A minibinder against a viral lipocalin domain-containing protein

The surface covered by the binder consists of an exposed β-strand and the helices and loops on either side of it, a mixture of hydrophobic and polar ground. It belongs to the lipocalin/cytosolic fatty-acid binding domain-containing protein of Prokaryotic dsDNA virus sp. The binder is a 94-residue miniprotein.

Target sequence: MAIDNVQELLEEQLGKRKFDVVTTTAMTSKNYYCIHFLADSAVTTLTCPEAQSGTGSTPSSLERTYTAGTTLFLNVTEIDMSSGLAICYYEQNY

Starting binder sequence: SAFNIAVVMGMRREGDRVAVSIEIWRREGGDFVLAAVDRATLAKGDDAALRRRIARMRRLLAELAENYPEVMRRAGPPMAAPFRRTLELLEELQ

In silico complex, binder last:
Amino acid sequence: MAIDNVQELLEEQLGKRKFDVVTTTAMTSKNYYCIHFLADSAVTTLTCPEAQSGTGSTPSSLERTYTAGTTLFLNVTEIDMSSGLAICYYEQNY
Amino acid sequence: SAFNIAVVMGMRREGDRVAVSIEIWRREGGDFVLAAVDRATLAKGDDAALRRRIARMRRLLAELAENYPEVMRRAGPPMAAPFRRTLELLEELQ
Repeated sequence: MAIDNVQELLEEQLGKRKFDVVTTTAMTSKNYYCIHFLADSAVTTLTCPEAQSGTGSTPSSLERTYTAGTTLFLNVTEIDMSSGLAICYYEQNY
Repeated sequence: SAFNIAVVMGMRREGDRVAVSIEIWRREGGDFVLAAVDRATLAKGDDAALRRRIARMRRLLAELAENYPEVMRRAGPPMAAPFRRTLELLEELQ
């Protein structure tokens, strides 16, 4: 298996995605599915929908610092950071 | 549909190596608990380590597609960007 073939396959699956550039302004009422941290960031609020209730919850275990280069894959409707810089991607085909 | 899992993928240059990690968090109630962790340090030219990491990523993607098809559909190719970033960091170690 060639490394080049695997890289090409993964890049073809990436697709086009809308995104926001996020720093310390709270982002609410969003529909993000991927968050990529460009700088060391401190997440203070992370609201994630609950399938059973249809409302959001705040998973305190994921409200933490993340080093630059970290990527989260989860559905987020609200993110607030006290410091840092992130690219927050909406759902694919948004 | 909310995600029942969260995937946290990190990669960071550490001198002449790239540190990579994958955390799988499973939703339990209103929070997430850590279900699995995999970490590695990769150097340019260590084809065996890179191939093992690629194989692990493929198994993860297959596992997610089999057990969480809505996550894969909504998030798109969730693993492509972090994997491509890992390859970029390895190329920068020259």

The structures and binding effects described here are computed rather than measured, and are best read as plausible guesses.

In the starting complex, the binder's first strand pairs with the target's exposed strand, Val7 and Met9 forming backbone hydrogen bonds to target Phe73 and Thr71, respectively. Its second and third strands meet the region from target Pro49 to Arg64, and its second helix lies along the target's N-terminal helix. Each binder mutant is made from, and compared with, the best design so far, called the reference.

The first mutant changes alanine 6 to threonine and leucine 87 to isoleucine. Ala6, in the first strand, rests on target Leu74, and Leu87, in the second helix, on target Gln7. The pair is computed to be unfavorable, and the binder can no longer be placed reliably. β-branching might crowd position 6 or destabilize the helix at 87, but these effects cannot be separated.

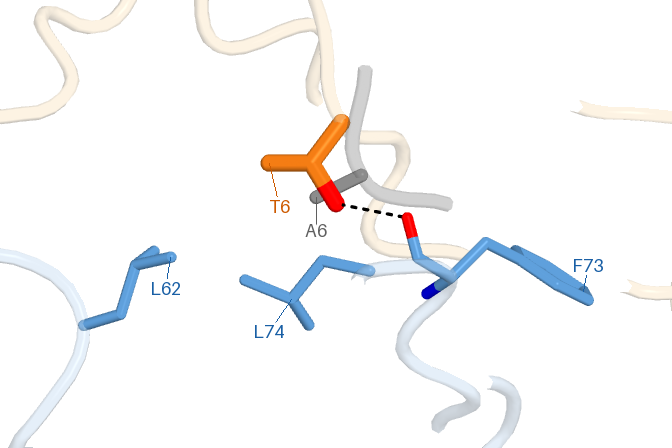
Binder alanine 6 to threonine, with the old side chain in gray, the new one in orange, and target Leu62, Phe73 and Leu74 in blue. The close-ups each come from a single predicted structure, whose polar contacts are dashed; a bond that most other predictions lack is treated as absent in the text.

Phenylalanine 32 to tyrosine alters a third-strand residue that lies against target Pro59 and Leu62 and hydrogen-bonds through its backbone to Ser61. The modelled interaction gets weaker. Tyrosine keeps these contacts, but the binder shifts and its Ala2 leaves target Ala51. The added hydroxyl may suit this nonpolar patch poorly.

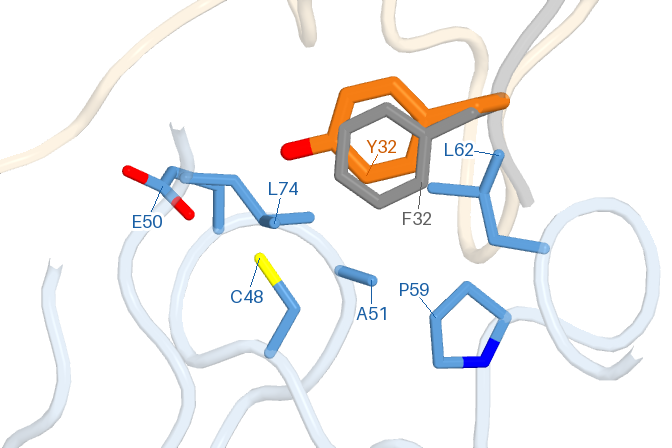
Binder phenylalanine 32 to tyrosine, with target Pro59, Leu62 and Leu74.

Arginine 58 to methionine removes a charge from the first helix, at a site with no persistent target contact. The substitution is computed to be roughly neutral and is not kept. Met58 also stays clear of the target, which probably explains the indifference, although the binder shifts and some contacts change elsewhere.

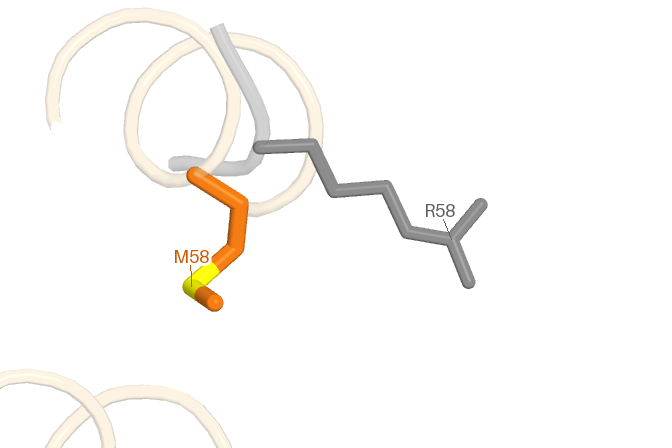
Binder arginine 58 to methionine, with the old binder superimposed on the new pose and no target residue near enough to draw.

Alanine 6 to tryptophan replaces the methyl group against target Leu74 with an indole. This is expected to hurt severely, and no dependable complex emerges. Together with the threonine mutant, it suggests that there is little spare room beside the paired strands.

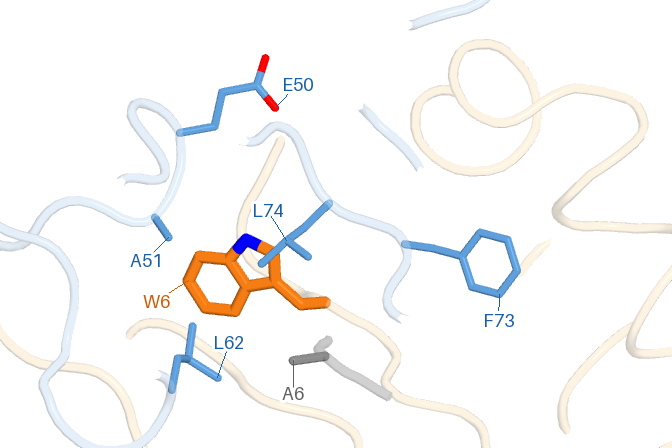
Binder alanine 6 to tryptophan, with target Leu62, Phe73 and Leu74.

Phenylalanine 3 to histidine is combined with glutamate 23 to glutamine. Phe3, in a loop, nestles among target Tyr33, Phe73 and Leu74, while Glu23, in the second strand, forms a salt bridge with target Arg64. The mutant is expected to be a much weaker binder, and its placement is uncertain. Reduced hydrophobic packing, loss of the charge pair, or both could be responsible.

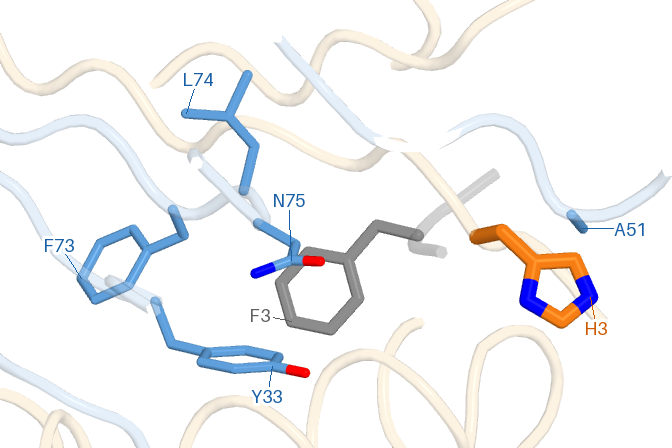
Binder phenylalanine 3 to histidine, superimposed on the reference pose, with target Tyr33, Phe73 and Leu74.

Arginine 51 to leucine and arginine 58 to leucine together alter first-helix sites that make no lasting contact with the target. They are computed to be strongly unfavorable, leaving no well-defined binding mode. The contacts do not explain this; perhaps trading charges for hydrophobic groups disturbs the binder's own fold.

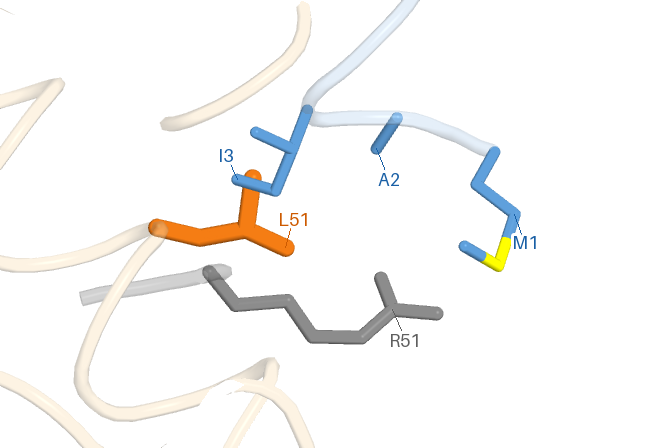
Binder arginine 51 to leucine, with target Met1, Ala2 and Ile3.

Arginine 74 to glutamate reverses a charge in the second helix. The arginine lies against and hydrogen-bonds to target Tyr33, forms a salt bridge with Glu91, and shares a backbone hydrogen bond with Gln92. The reversal is expected to hurt, and the complex becomes uncertain. Glutamate cannot keep the salt bridge and probably repels target Glu91.

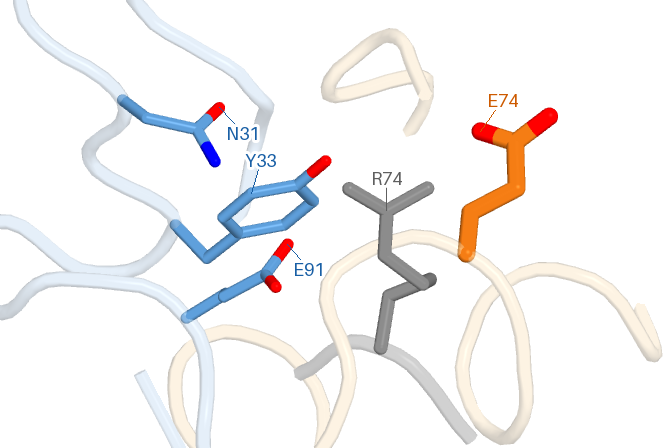
Binder arginine 74 to glutamate, superimposed on the reference pose, with target Asn31, Tyr33 and Glu91.

In the same helix, proline 77 to lysine replaces a ring that touches target Gln13. The modelled interaction gets much weaker, with no reliable placement of the binder. Proline's constrained backbone may shape this helix to fit the target in a way that flexible, charged lysine does not.

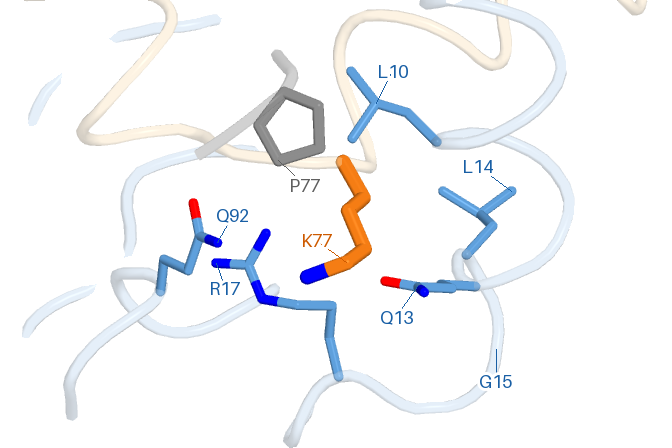
Binder proline 77 to lysine, with target Gln13, Leu14 and Arg17.

Isoleucine 54 to tyrosine enlarges a first-helix residue that only grazes target Ile3. It is computed to be highly unfavorable, and the binder's position is unresolved. So marginal a contact hardly accounts for this, and disrupted packing within the binder seems more likely.

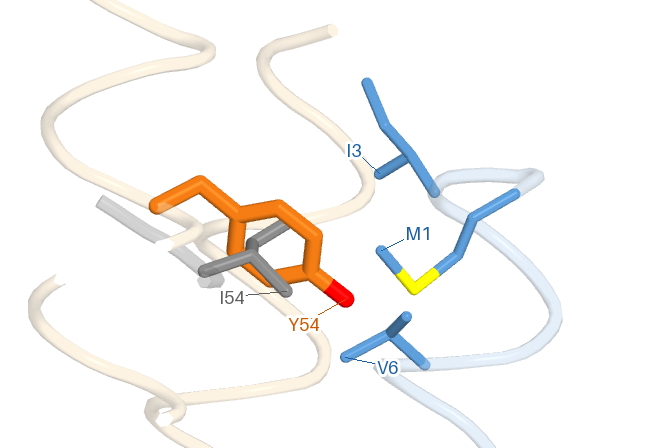
Binder isoleucine 54 to tyrosine, superimposed on the reference pose, with target Met1, Ile3 and Val6.

Arginine 27 to methionine changes a second-strand residue that lies along target Glu50 and hydrogen-bonds to Ser57 and the Pro49 backbone. The modelled interaction stays about the same, and the reference is retained. The binder shifts, with Met27 settling against target Ala51 and Pro59 and binder Arg74 pairing with target Glu50. New contacts apparently offset the lost hydrogen bonds.

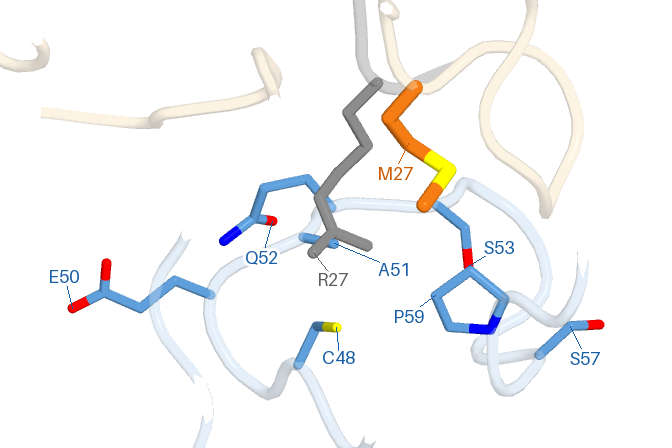
Binder arginine 27 to methionine, with target Glu50, Ala51, Ser57 and Pro59.

Aspartate 31 to glutamate lengthens a third-strand side chain that sits against target Pro59 and Ser61 and hydrogen-bonds to the backbones and side chains of Ser60 and Ser61. This mutant is expected to be a weaker binder. Glu31 holds no stable contact with the target. Aspartate seems to cap the start of a short target helix, and an extra methylene probably carries the carboxylate out of position.

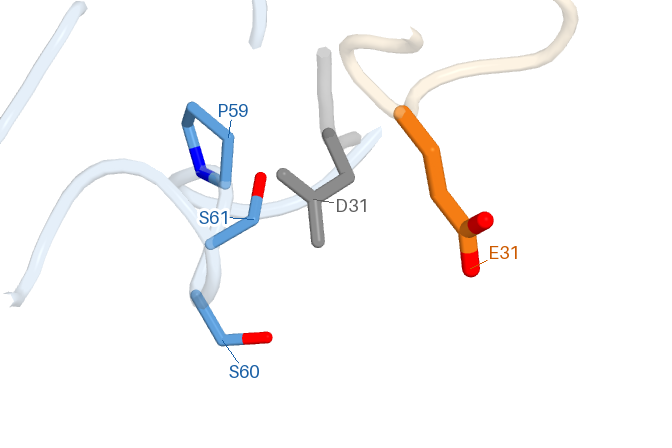
Binder aspartate 31 to glutamate, with target Pro59, Ser60 and Ser61.

Glutamate 23 to lysine changes the salt-bridge partner of target Arg64. It is expected to hurt greatly, and yields no trustworthy complex. Like charges now presumably face each other. The earlier glutamine mutant, though it carried another substitution, is also consistent with a need for an acid here.

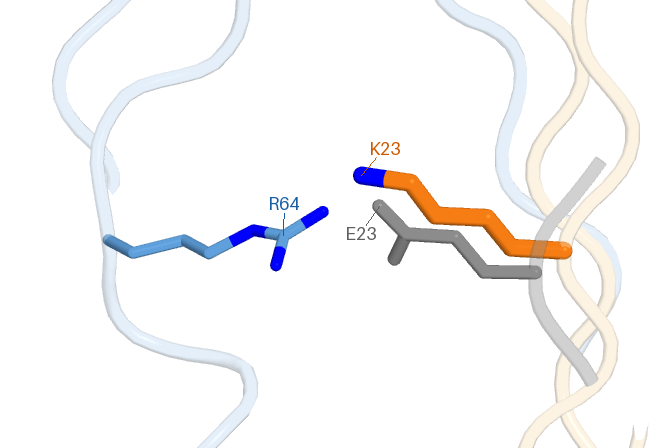
Binder glutamate 23 to lysine, superimposed on the reference pose, with target Arg64.

Valine 8 to isoleucine is paired with glycine 30 to methionine. Val8, in the first strand, touches target Leu72, and the loop backbone at Gly30 hydrogen-bonds to target Ser57. The modelled interaction gets far weaker, and the arrangement of the two proteins is unclear. Isoleucine may crowd the paired strands, or the loop may need glycine's conformational freedom; neither is tested alone.

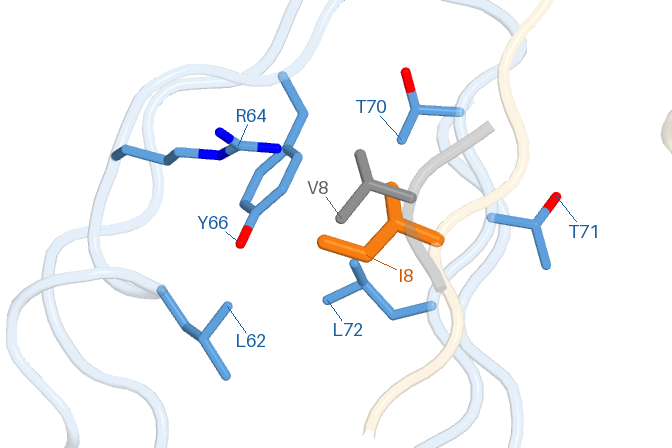
Binder valine 8 to isoleucine, with target Tyr66, Thr71 and Leu72.

Phenylalanine 3 to tryptophan is paired with alanine 65 to histidine. Phe3 contacts target Tyr33, Phe73 and Leu74, whereas Ala65, in the first helix, has no regular partner on the target. The combination is computed to be favorable and becomes the reference. Trp3 keeps target Tyr33 and Leu74 and exchanges Phe73 for Asn75. As the binder shifts, its Pro78 meets target Leu14 and its Arg74 backbone bonds to target Arg17. The larger aromatic surface is a plausible cause, but a contribution from His65 cannot be excluded.

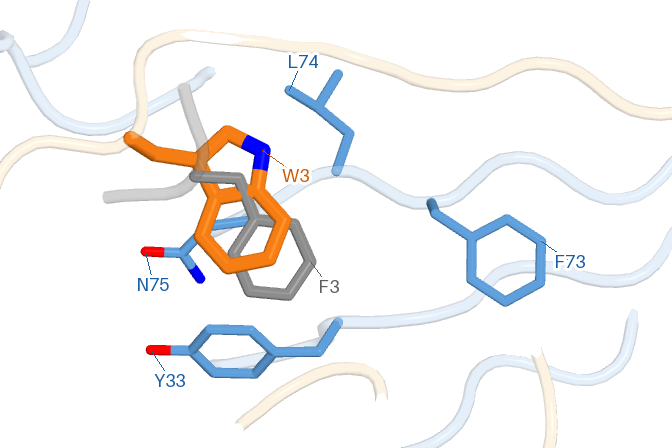
Binder phenylalanine 3 to tryptophan, with target Tyr33, Phe73, Leu74 and Asn75.

Alanine 75 to valine alters a second-helix residue whose backbone hydrogen-bonds to target Arg17. It is expected to help, and is carried forward into the reference. Val75 lies against target Tyr33 and Phe73. The backbone bonds to target Arg17 are lost, but binder Met11 gains one to target Gly69, extending the strand pairing. The added methyl groups probably fill space beside the aromatic rings.

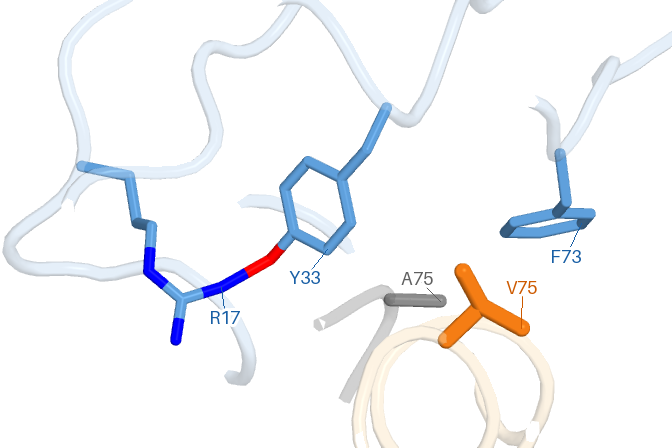
Binder alanine 75 to valine, with target Arg17, Tyr33 and Phe73.

Arginine 74 to phenylalanine replaces a side chain that, in this reference, forms a salt bridge with target Glu91 and leans on Tyr94. The mutant is expected to be a far weaker binder and cannot be positioned with confidence. As with glutamate at this site, loss of the positive charge opposite target Glu91 is the likely reason.

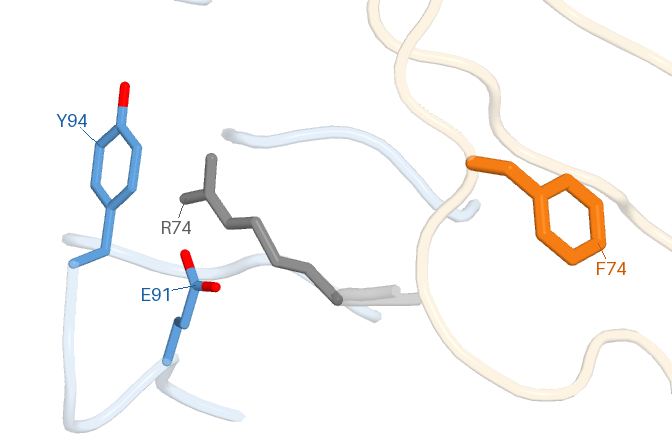
Binder arginine 74 to phenylalanine, superimposed on the reference pose, with target Glu91 and Tyr94.

Valine 71 to tyrosine changes a second-helix residue with no sustained target contact. The modelled interaction gets stronger, and this mutant becomes the reference. Tyr71 rests against target Phe73 and hydrogen-bonds to its backbone. Tyrosine seems to span a gap that valine cannot, supplying both a ring for packing and a hydroxyl for the main chain.

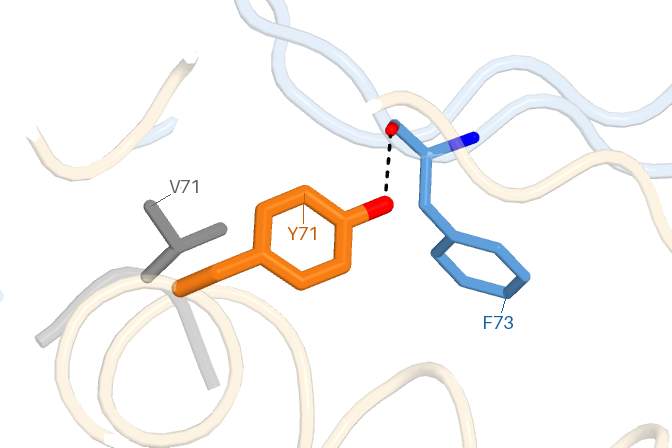
Binder valine 71 to tyrosine, with target Phe73.

The best design overall therefore carries Trp3, His65, Tyr71 and Val75. It is expected to be a much stronger binder than the starting design, and its interface is predicted with confidence.

Final binder sequence: SAWNIAVVMGMRREGDRVAVSIEIWRREGGDFVLAAVDRATLAKGDDAALRRRIARMRRLLAELHENYPEYMRRVGPPMAAPFRRTLELLEELQ

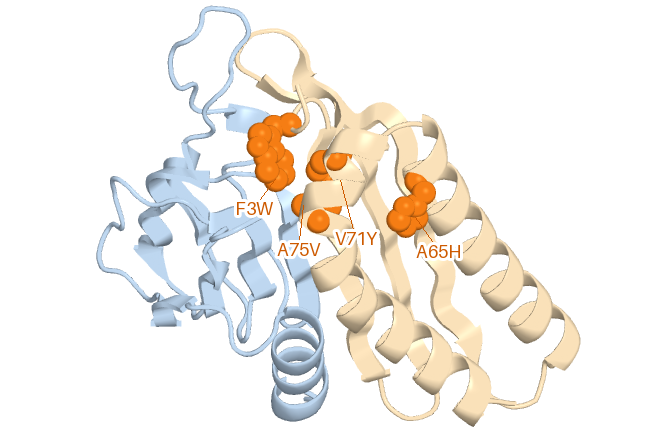
The whole final complex, with the target in pale blue, the binder in pale orange, and side chains that differ from the start as orange spheres.

Against this target, the predictions favor a binder strand whose backbone at positions 7, 9 and 11 pairs with target Phe73, Thr71 and Gly69, with a small side chain at binder position 6. Around it, they favor hydrophobic cover for target Tyr33, Phe73 and Leu74, provided by a large aromatic at binder position 3, a compact aliphatic at 75, and a tyrosine at 71 that also bonds to the target backbone. Binder Trp25 and Phe32 cover target Leu62, with phenylalanine preferred to tyrosine at 32.

The favored polar anchors are an acid at binder position 23 opposite target Arg64, arginine at 74 opposite target Glu91, and the short reach of aspartate at 31 against target Ser60 and Ser61. Binder position 27 accepts either arginine or methionine. The predictions argue against removing or reversing the anchoring charges, adding bulk at position 6, or exchanging binder Pro77 for lysine. They also call for caution in the binder's first helix, where substitutions can greatly weaken the modelled interaction even though the original residues scarcely meet the target.